The target is Coenzyme PQQ synthesis protein D (PqqD) from Streptomyces.

Target sequence: MAAPHPFGPEAVPRRSMSARMRKFRGKLIVANGPHAVELDEIGTFVFKRVDGQATVQGIAEQLAAEYDVSVQVAAEDIGELLADLAGSGVVEATAP

Starting nanobody, numbered sequentially along the chain: EVQLVESGGGVVQPGGSLRLSCVASRISDEPHIMAWYRQTPGNQRDWLATIFILGFTSYADSVKGRFTVSRDNAKNTVYLQMNSLRPEDTALYYCRDRETGYWGQGTLVTVSS

Structure prediction before any mutation:
């Protein structure tokens, strides 16, 4: 069982107000102060859809459709990615 | 039963390269979400990179394209290729299975002239 984090399928992630973005050589770097994360193509796809309205499940359905992968696996990966980004202060879950 | 064994650490000069390995002993046909961390004395473990089930990756900016995580599913092994090493990369390096929460015992990397 994965370690608990707030980004289960019904969670609604949003970007931190202090997060900043920069594109470098086709990769997205997202930062909050000294904490920054470099995202590849799939991570960027996910981050672009973090808007405070879409659920993790909804983003997972879009990822699964785009890349022809299991929605369940996509939701699992997205939740853990968002947990990494939250650890860096870049995203947060909306309060239920 | 899951155990993680890191290897590949050692002493290297600045500018050098090392490849770390993390072998999982699980009998599993499914990849897990795996991550690399490092720790210097007196500090918490710092996250470095994650490789996800779908094969995509994320990196802490501190490793700025110098480190690359990869996976060989047939061997249940995750790698961390470290290039352009600097003295500040000196640390104990850990892998972690994010799905089980288990850590390896660590492999020491020392970058010194």
């Amino acid at each position: 069982m994965a370690a608990p984090h707030p980004f289960g399928p019904e969670a609604v992630p949003r970007r931190s107000m202090s997060a900043r973005m920069r594109k470098f050589r086709g990769k997205l770097i997202v930062a909050n102060g000294p904490h920054a994360v470099e995202l590849d193509e799939i991570g960027t796809f996910v981050f672009k859809r973090v808007d405070g309205q879409a659920t993790v499940q909804g983003i997972a359905e879009q990822l699964a459709a785009e890349y022809d992968v299991s929605v369940q696996v996509a939701a699992e990966d997205i939740g853990e990615l968002l947990a990494d980004l939250a650890g860096s202060g870049v995203v947060e879950a909306t309060a239920p | 039963e899951v155990q993680l064994v890191e290897s590949g650490g050692g002493v290297v000069q600045p500018g050098g390269s090392l490849r770390l390995s993390c072998v999982a002993s699980r009998i599993s046909d499914e990849p897990h979400i795996m991550a690399w961390y490092r720790q210097t004395p007196g500090n918490q473990r710092d996250w470095l990179a994650t490789i996800f089930i779908l094969g995509f990756t994320s990196y802490a900016d501190s490793v700025k394209g110098r480190f690359t995580v990869s996976r060989d599913n047939a061997k249940n092994t995750v790698y961390l290729q470290m290039n352009s090493l600097r003295p500040e990369d000196t640390a104990l390096y850990y892998c972690r299975d994010r799905e089980t929460g288990y850590w390896g015992q660590g492999t020491l990397v020392t970058v010194s002239s």

All structures and binding effects here are model predictions, so experiments might show something different.

With F56Q, Y59Q and E99M in place, the target was predicted to be engaged far less well than by the starting nanobody. In the binder's CDR2, Phe56 had packed against the target's Asp40, Ile42, Asp77 and Leu81, and glutamine kept only the first two. Gln59 lacked the backbone hydrogen bond that Tyr59 had made with target Glu38. In CDR3, Met99 removed a negative charge near target Glu76 but made little contact. The CDR2 losses probably outweighed that relief and a new hydrogen bond from binder Ser58 to target Asp84, though no single mutation could be blamed.

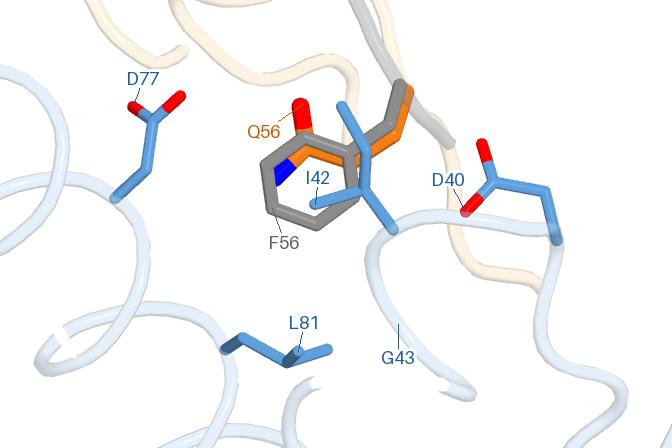
F56Q beside target Asp40, Ile42, Asp77 and Leu81, with the old side chain in gray, the new one in orange and target residues in blue. Only one of the repeated predictions is pictured each time, with dashes for its possible hydrogen bonds; the text goes by what most predictions agree on, which may be fewer bonds.

F56Y was evaluated alone, and the computed verdict was a large loss. The model could not place this mutant reliably on the target. Tyrosine adds only a hydroxyl, so the site by target Ile42 and Leu81 may have had no room or bonding partner for it.

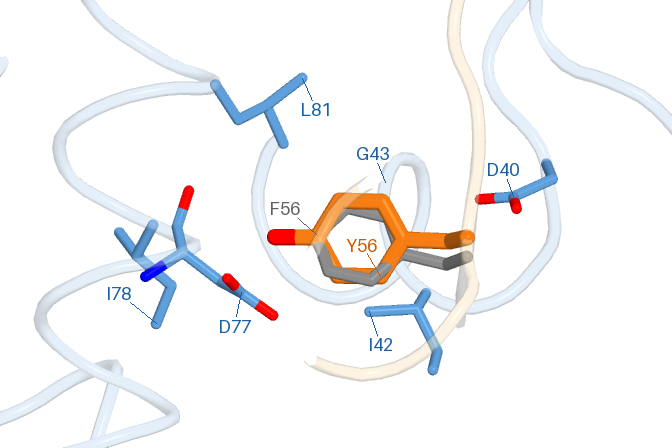
F56Y among target Asp40, Ile42, Asp77, Ile78 and Leu81.

The F52I, I53L and S58N mutant, set against the working design (still the starting nanobody), was a much weaker predicted binder. Within CDR2, Phe52 had lain against target Asp77, Glu80 and Leu81, Ile53 had rested on Val73, Glu76 and Asp77, and Ser58 had sat near Asp84. No dependable binding arrangement emerged, so the three effects could not be separated.

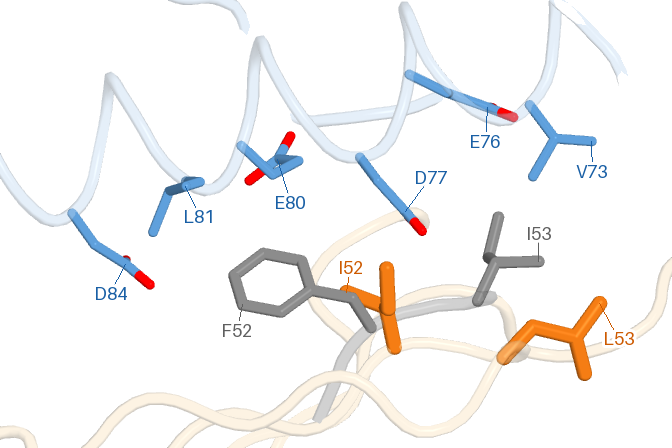
F52I and I53L, laid onto the earlier design's pose, with target Val73, Glu76, Asp77, Glu80, Leu81 and Asp84.

In this model, S58L appeared to leave the binder no better or worse. Serine had only grazed the target, whereas leucine packed against its Val37, Leu39, Leu81, Asp84 and Leu85. A hydrophobic side chain suited most of these neighbours, but covering charged Asp84 may have offset the benefit. The mutation was not kept.

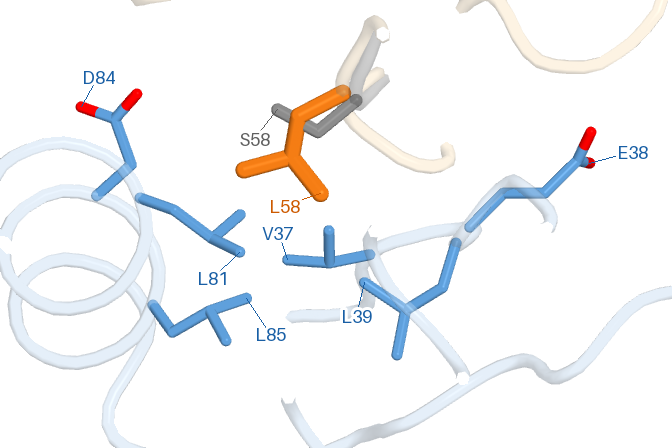
S58L with target Val37, Leu39, Leu81, Asp84 and Leu85.

A mutant carrying I53F, S58T and T100F was built from the working design and was predicted to be much the weaker binder. Ile53 had packed on a target helix while its backbone hydrogen-bonded to Asp77; Ser58 and CDR3's Thr100 had made only glancing contacts. A bulky ring at 53 might have disturbed that fit, but the modelled complex was too uncertain to tell.

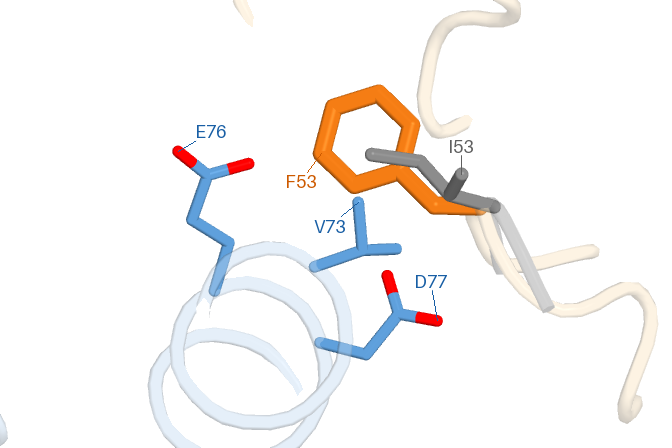
I53F beside target Val73, Glu76 and Asp77.

Once L54F was in the sequence, predicted affinity was far lower. Leu54 in CDR2 had nestled against target Val69, Val73 and Ala74, with a backbone hydrogen bond to Asp77. Phenylalanine kept all of these and also reached Ile42 and Leu63, so the contacts did not explain the loss. The ring may have crowded this hydrophobic patch.

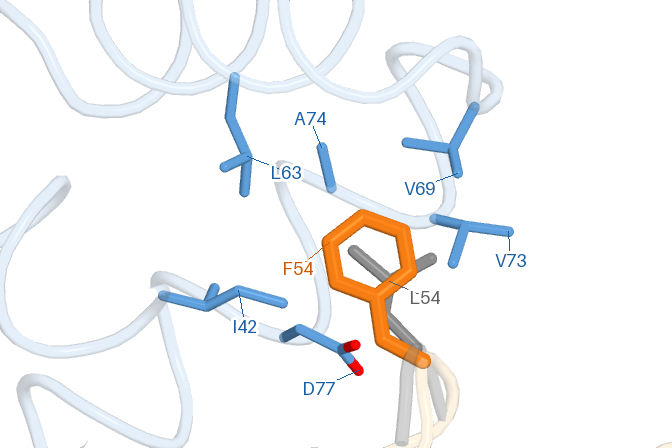
L54F among target Ile42, Leu63, Val69, Val73, Ala74 and Asp77.

With I33P in place, the target was engaged better in the prediction than by the working design. In CDR1, Ile33 had packed against target Asp77 and Glu80, while proline touched only Glu80. Proline may have stiffened the loop, or its shorter reach may have left acidic Asp77 less covered by nonpolar atoms. This mutant became the working design.

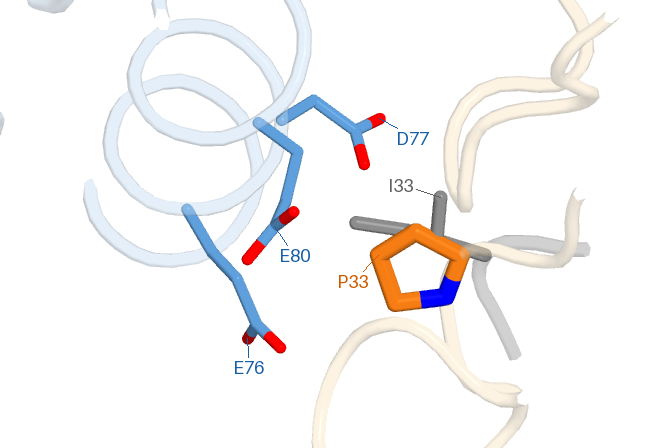
I33P near target Glu76, Asp77 and Glu80.

L54Y was evaluated on this background, and the computed verdict was a large loss. Leucine's fit against target Val69 and Val73 gave way to a complex the model could not settle. Together with L54F, this suggested that the patch accommodated a branched aliphatic side chain better than an aromatic ring.

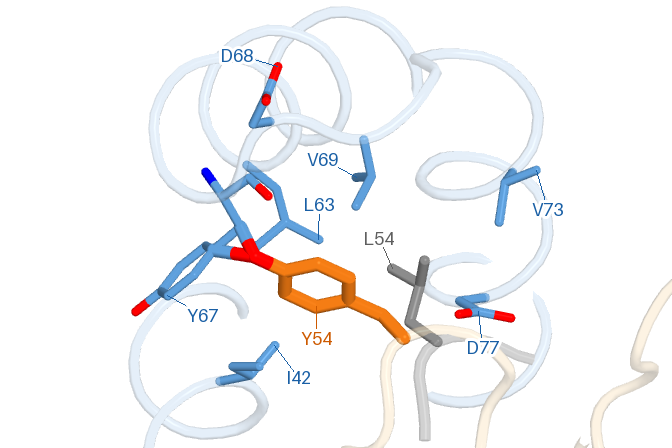
L54Y with target Ile42, Leu63, Tyr67, Val69, Val73 and Asp77.

The R96K mutant, set against the working design, was a roughly equivalent predicted binder. Neither side chain at this CDR3 position made lasting contact with the target, and the positive charge was conserved. A salt bridge appeared between binder Lys64 and target Glu38 without evident benefit, and Arg96 stayed.

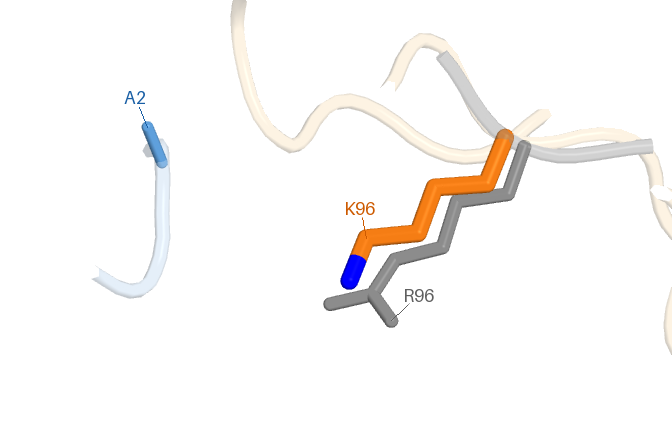
R96K and target Ala2.

In this model, F56W appeared to leave the binder worse at binding the target. Tryptophan kept phenylalanine's packing on target Asp40, Ile42 and Asp77, added Gly43 and Leu81, and hydrogen-bonded to Asp77. The drop was smaller than with tyrosine, but the extra contacts did not account for it. The site seemed to prefer the size and wholly nonpolar ring of phenylalanine.

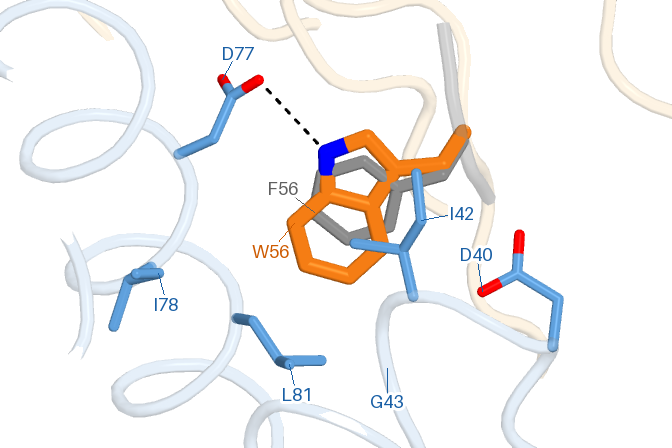
F56W among target Asp40, Ile42, Gly43, Asp77 and Leu81.

A mutant combining P33E, F52Y and R98Y was built from the working design and came out as much the weaker predicted binder. Glu33 brought a negative charge close to target Glu76, Asp77 and Glu80. In CDR3, Tyr98 gave up arginine's salt bridges with Glu80 and Asp84 for packing and hydrogen bonds. Tyr52 kept phenylalanine's contacts and added a hydrogen bond to Asp84, while binder Ile53 and Leu54 lost some packing. Making the binder more negative against an acidic helix was a plausible cause, though none of the mutations was tested alone.

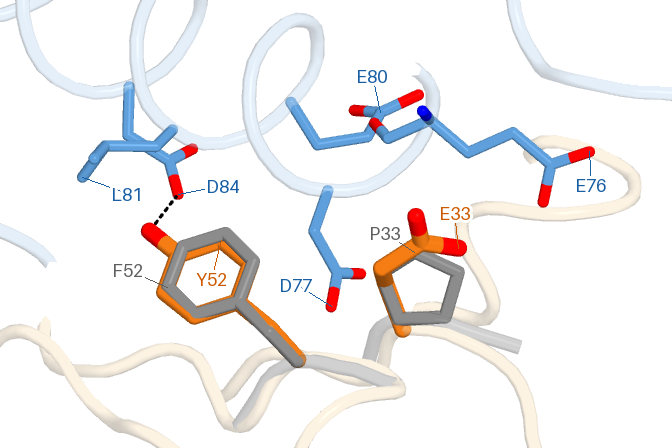
F52Y and P33E facing target Glu76, Asp77, Glu80, Leu81 and Asp84.

Once S58N was in the sequence, modelled affinity was far lower. In the working design, Ser58 hydrogen-bonded to target Asp84. Asparagine only brushed its neighbours, and the backbone bond between binder Tyr59 and target Glu38 disappeared. Since leucine had been tolerated, size alone was an unlikely cause; an unpaired polar amide among mostly hydrophobic residues was more plausible.

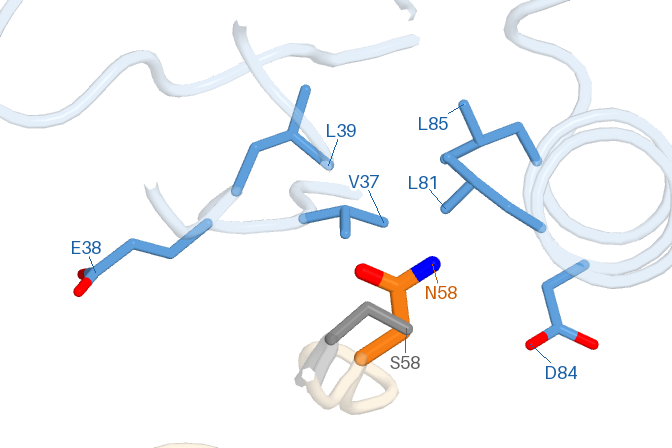
S58N with target Val37, Glu38, Leu39, Leu81, Asp84 and Leu85.

With F52R in place, the target was predicted to be engaged far less well than by the working design. Arginine formed a salt bridge with target Asp84 and still touched Asp77 and Leu81, but phenylalanine's packing on Glu80 was gone, as was binder Phe56's contact with target Asp40. Even on this acidic surface, a complementary charge apparently could not replace the fit of the ring.

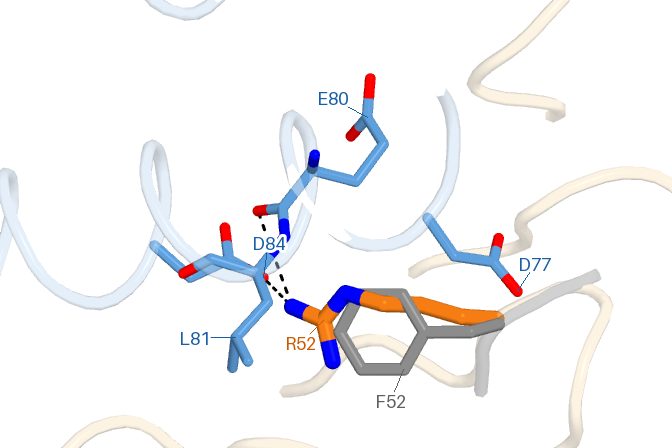
F52R facing target Asp77, Glu80, Leu81 and Asp84.

S28T, S58A and T100I were evaluated together, and the computed verdict was a gain. Position 28 in CDR1 had no steady contact before or after, and Ile100 merely skimmed target Met1 and Ala2. Ala58 gave up the hydrogen bond to target Asp84 and sat lightly by Val37, Glu38, Leu39 and Leu81, so that bond appeared dispensable. The contacts offered no clear reason for the gain, and all three mutations entered the working design.

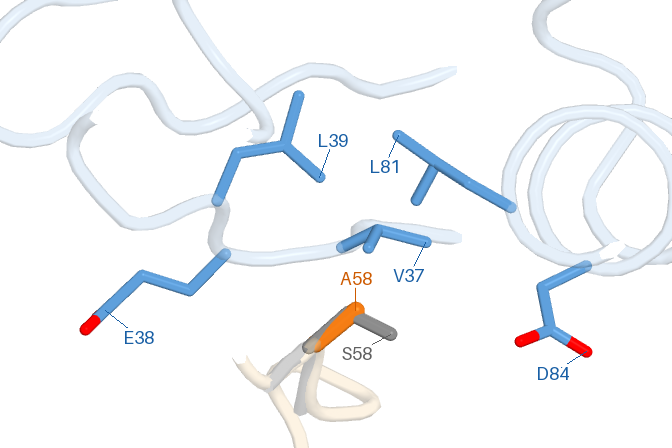
S58A near target Val37, Glu38, Leu39, Leu81 and Asp84.

The R98K, E99Q and I100S mutant, set against the working design, was a stronger predicted binder. Lys98 preserved arginine's salt bridges to target Glu80 and Asp84, though not its hydrogen bond to the Glu80 backbone. Gln99 removed the negative charge that Glu99 had held against target Glu76, and Ser100, like isoleucine, only grazed the target's N-terminus. Relief of repulsion was a likely contributor, but it was not isolated. All three mutations were carried forward.

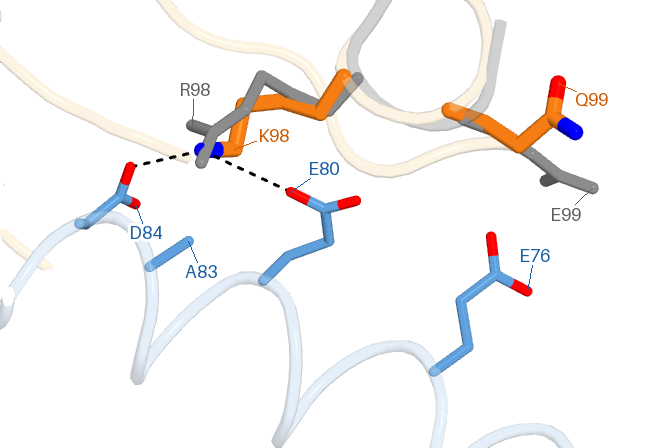
R98K and E99Q facing target Glu76, Glu80 and Asp84.

In this model, F52T, S100A and Y102R together appeared to leave the binder much worse at binding the target. Thr52 touched and hydrogen-bonded to target Asp77 but lost phenylalanine's packing on Glu80 and Leu81. Ala100 and Arg102 in CDR3 made no sustained contact. New contacts from binder Leu54 and Thr57 to target Asp77 and Asp40, respectively, did not compensate. Losing the ring was the likeliest cause, although the mutations were only tried together.

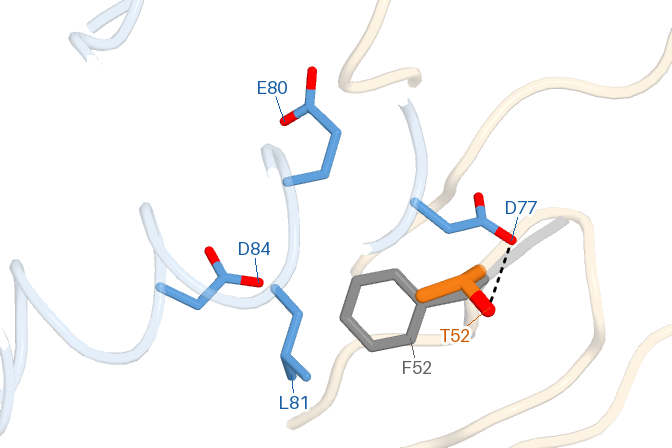
F52T beside target Asp77, Glu80, Leu81 and Asp84.

The best design overall carried S28T, I33P, S58A, R98K, E99Q and T100S. It had a confidently modelled interface and was predicted to bind far better than the starting nanobody.

Final sequence: EVQLVESGGGVVQPGGSLRLSCVASRITDEPHPMAWYRQTPGNQRDWLATIFILGFTAYADSVKGRFTVSRDNAKNTVYLQMNSLRPEDTALYYCRDKQSGYWGQGTLVTVSS

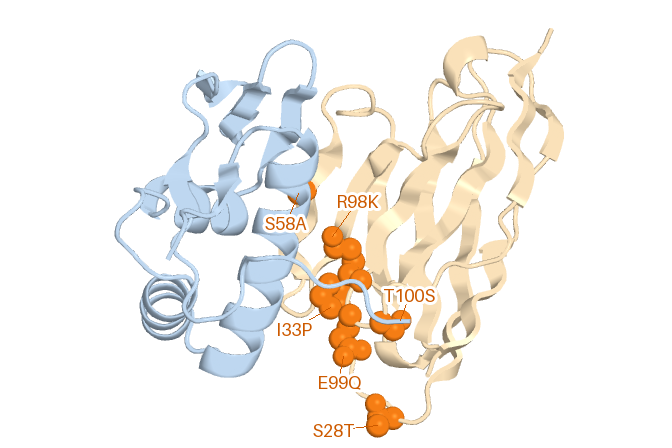
The whole final complex, with the target in pale blue, the binder in pale orange and side chains that differ from the start as orange spheres.

For this target, the predictions favored an interface carried by CDR2, with Phe52 against target Asp77, Glu80 and Leu81, Ile53 and Leu54 over Val73, and Phe56 against Ile42. Backbone hydrogen bonds tied binder residues 53 and 54 to target Asp77, 57 to Asp40, 59 to Glu38 and 61 to Ala36, while binder Trp47 and Thr50 met target Asp84. Around that core, the better designs had proline at 33, a small side chain at 58, a positive charge at 98 for target Glu80 and Asp84, and a neutral residue at 99 near Glu76. The predictions disfavored replacing either phenylalanine, putting an aromatic ring at 54 or asparagine at 58, and probably adding negative charge opposite the acidic helix. A close fit and compatible charges appeared to matter more than additional contacts.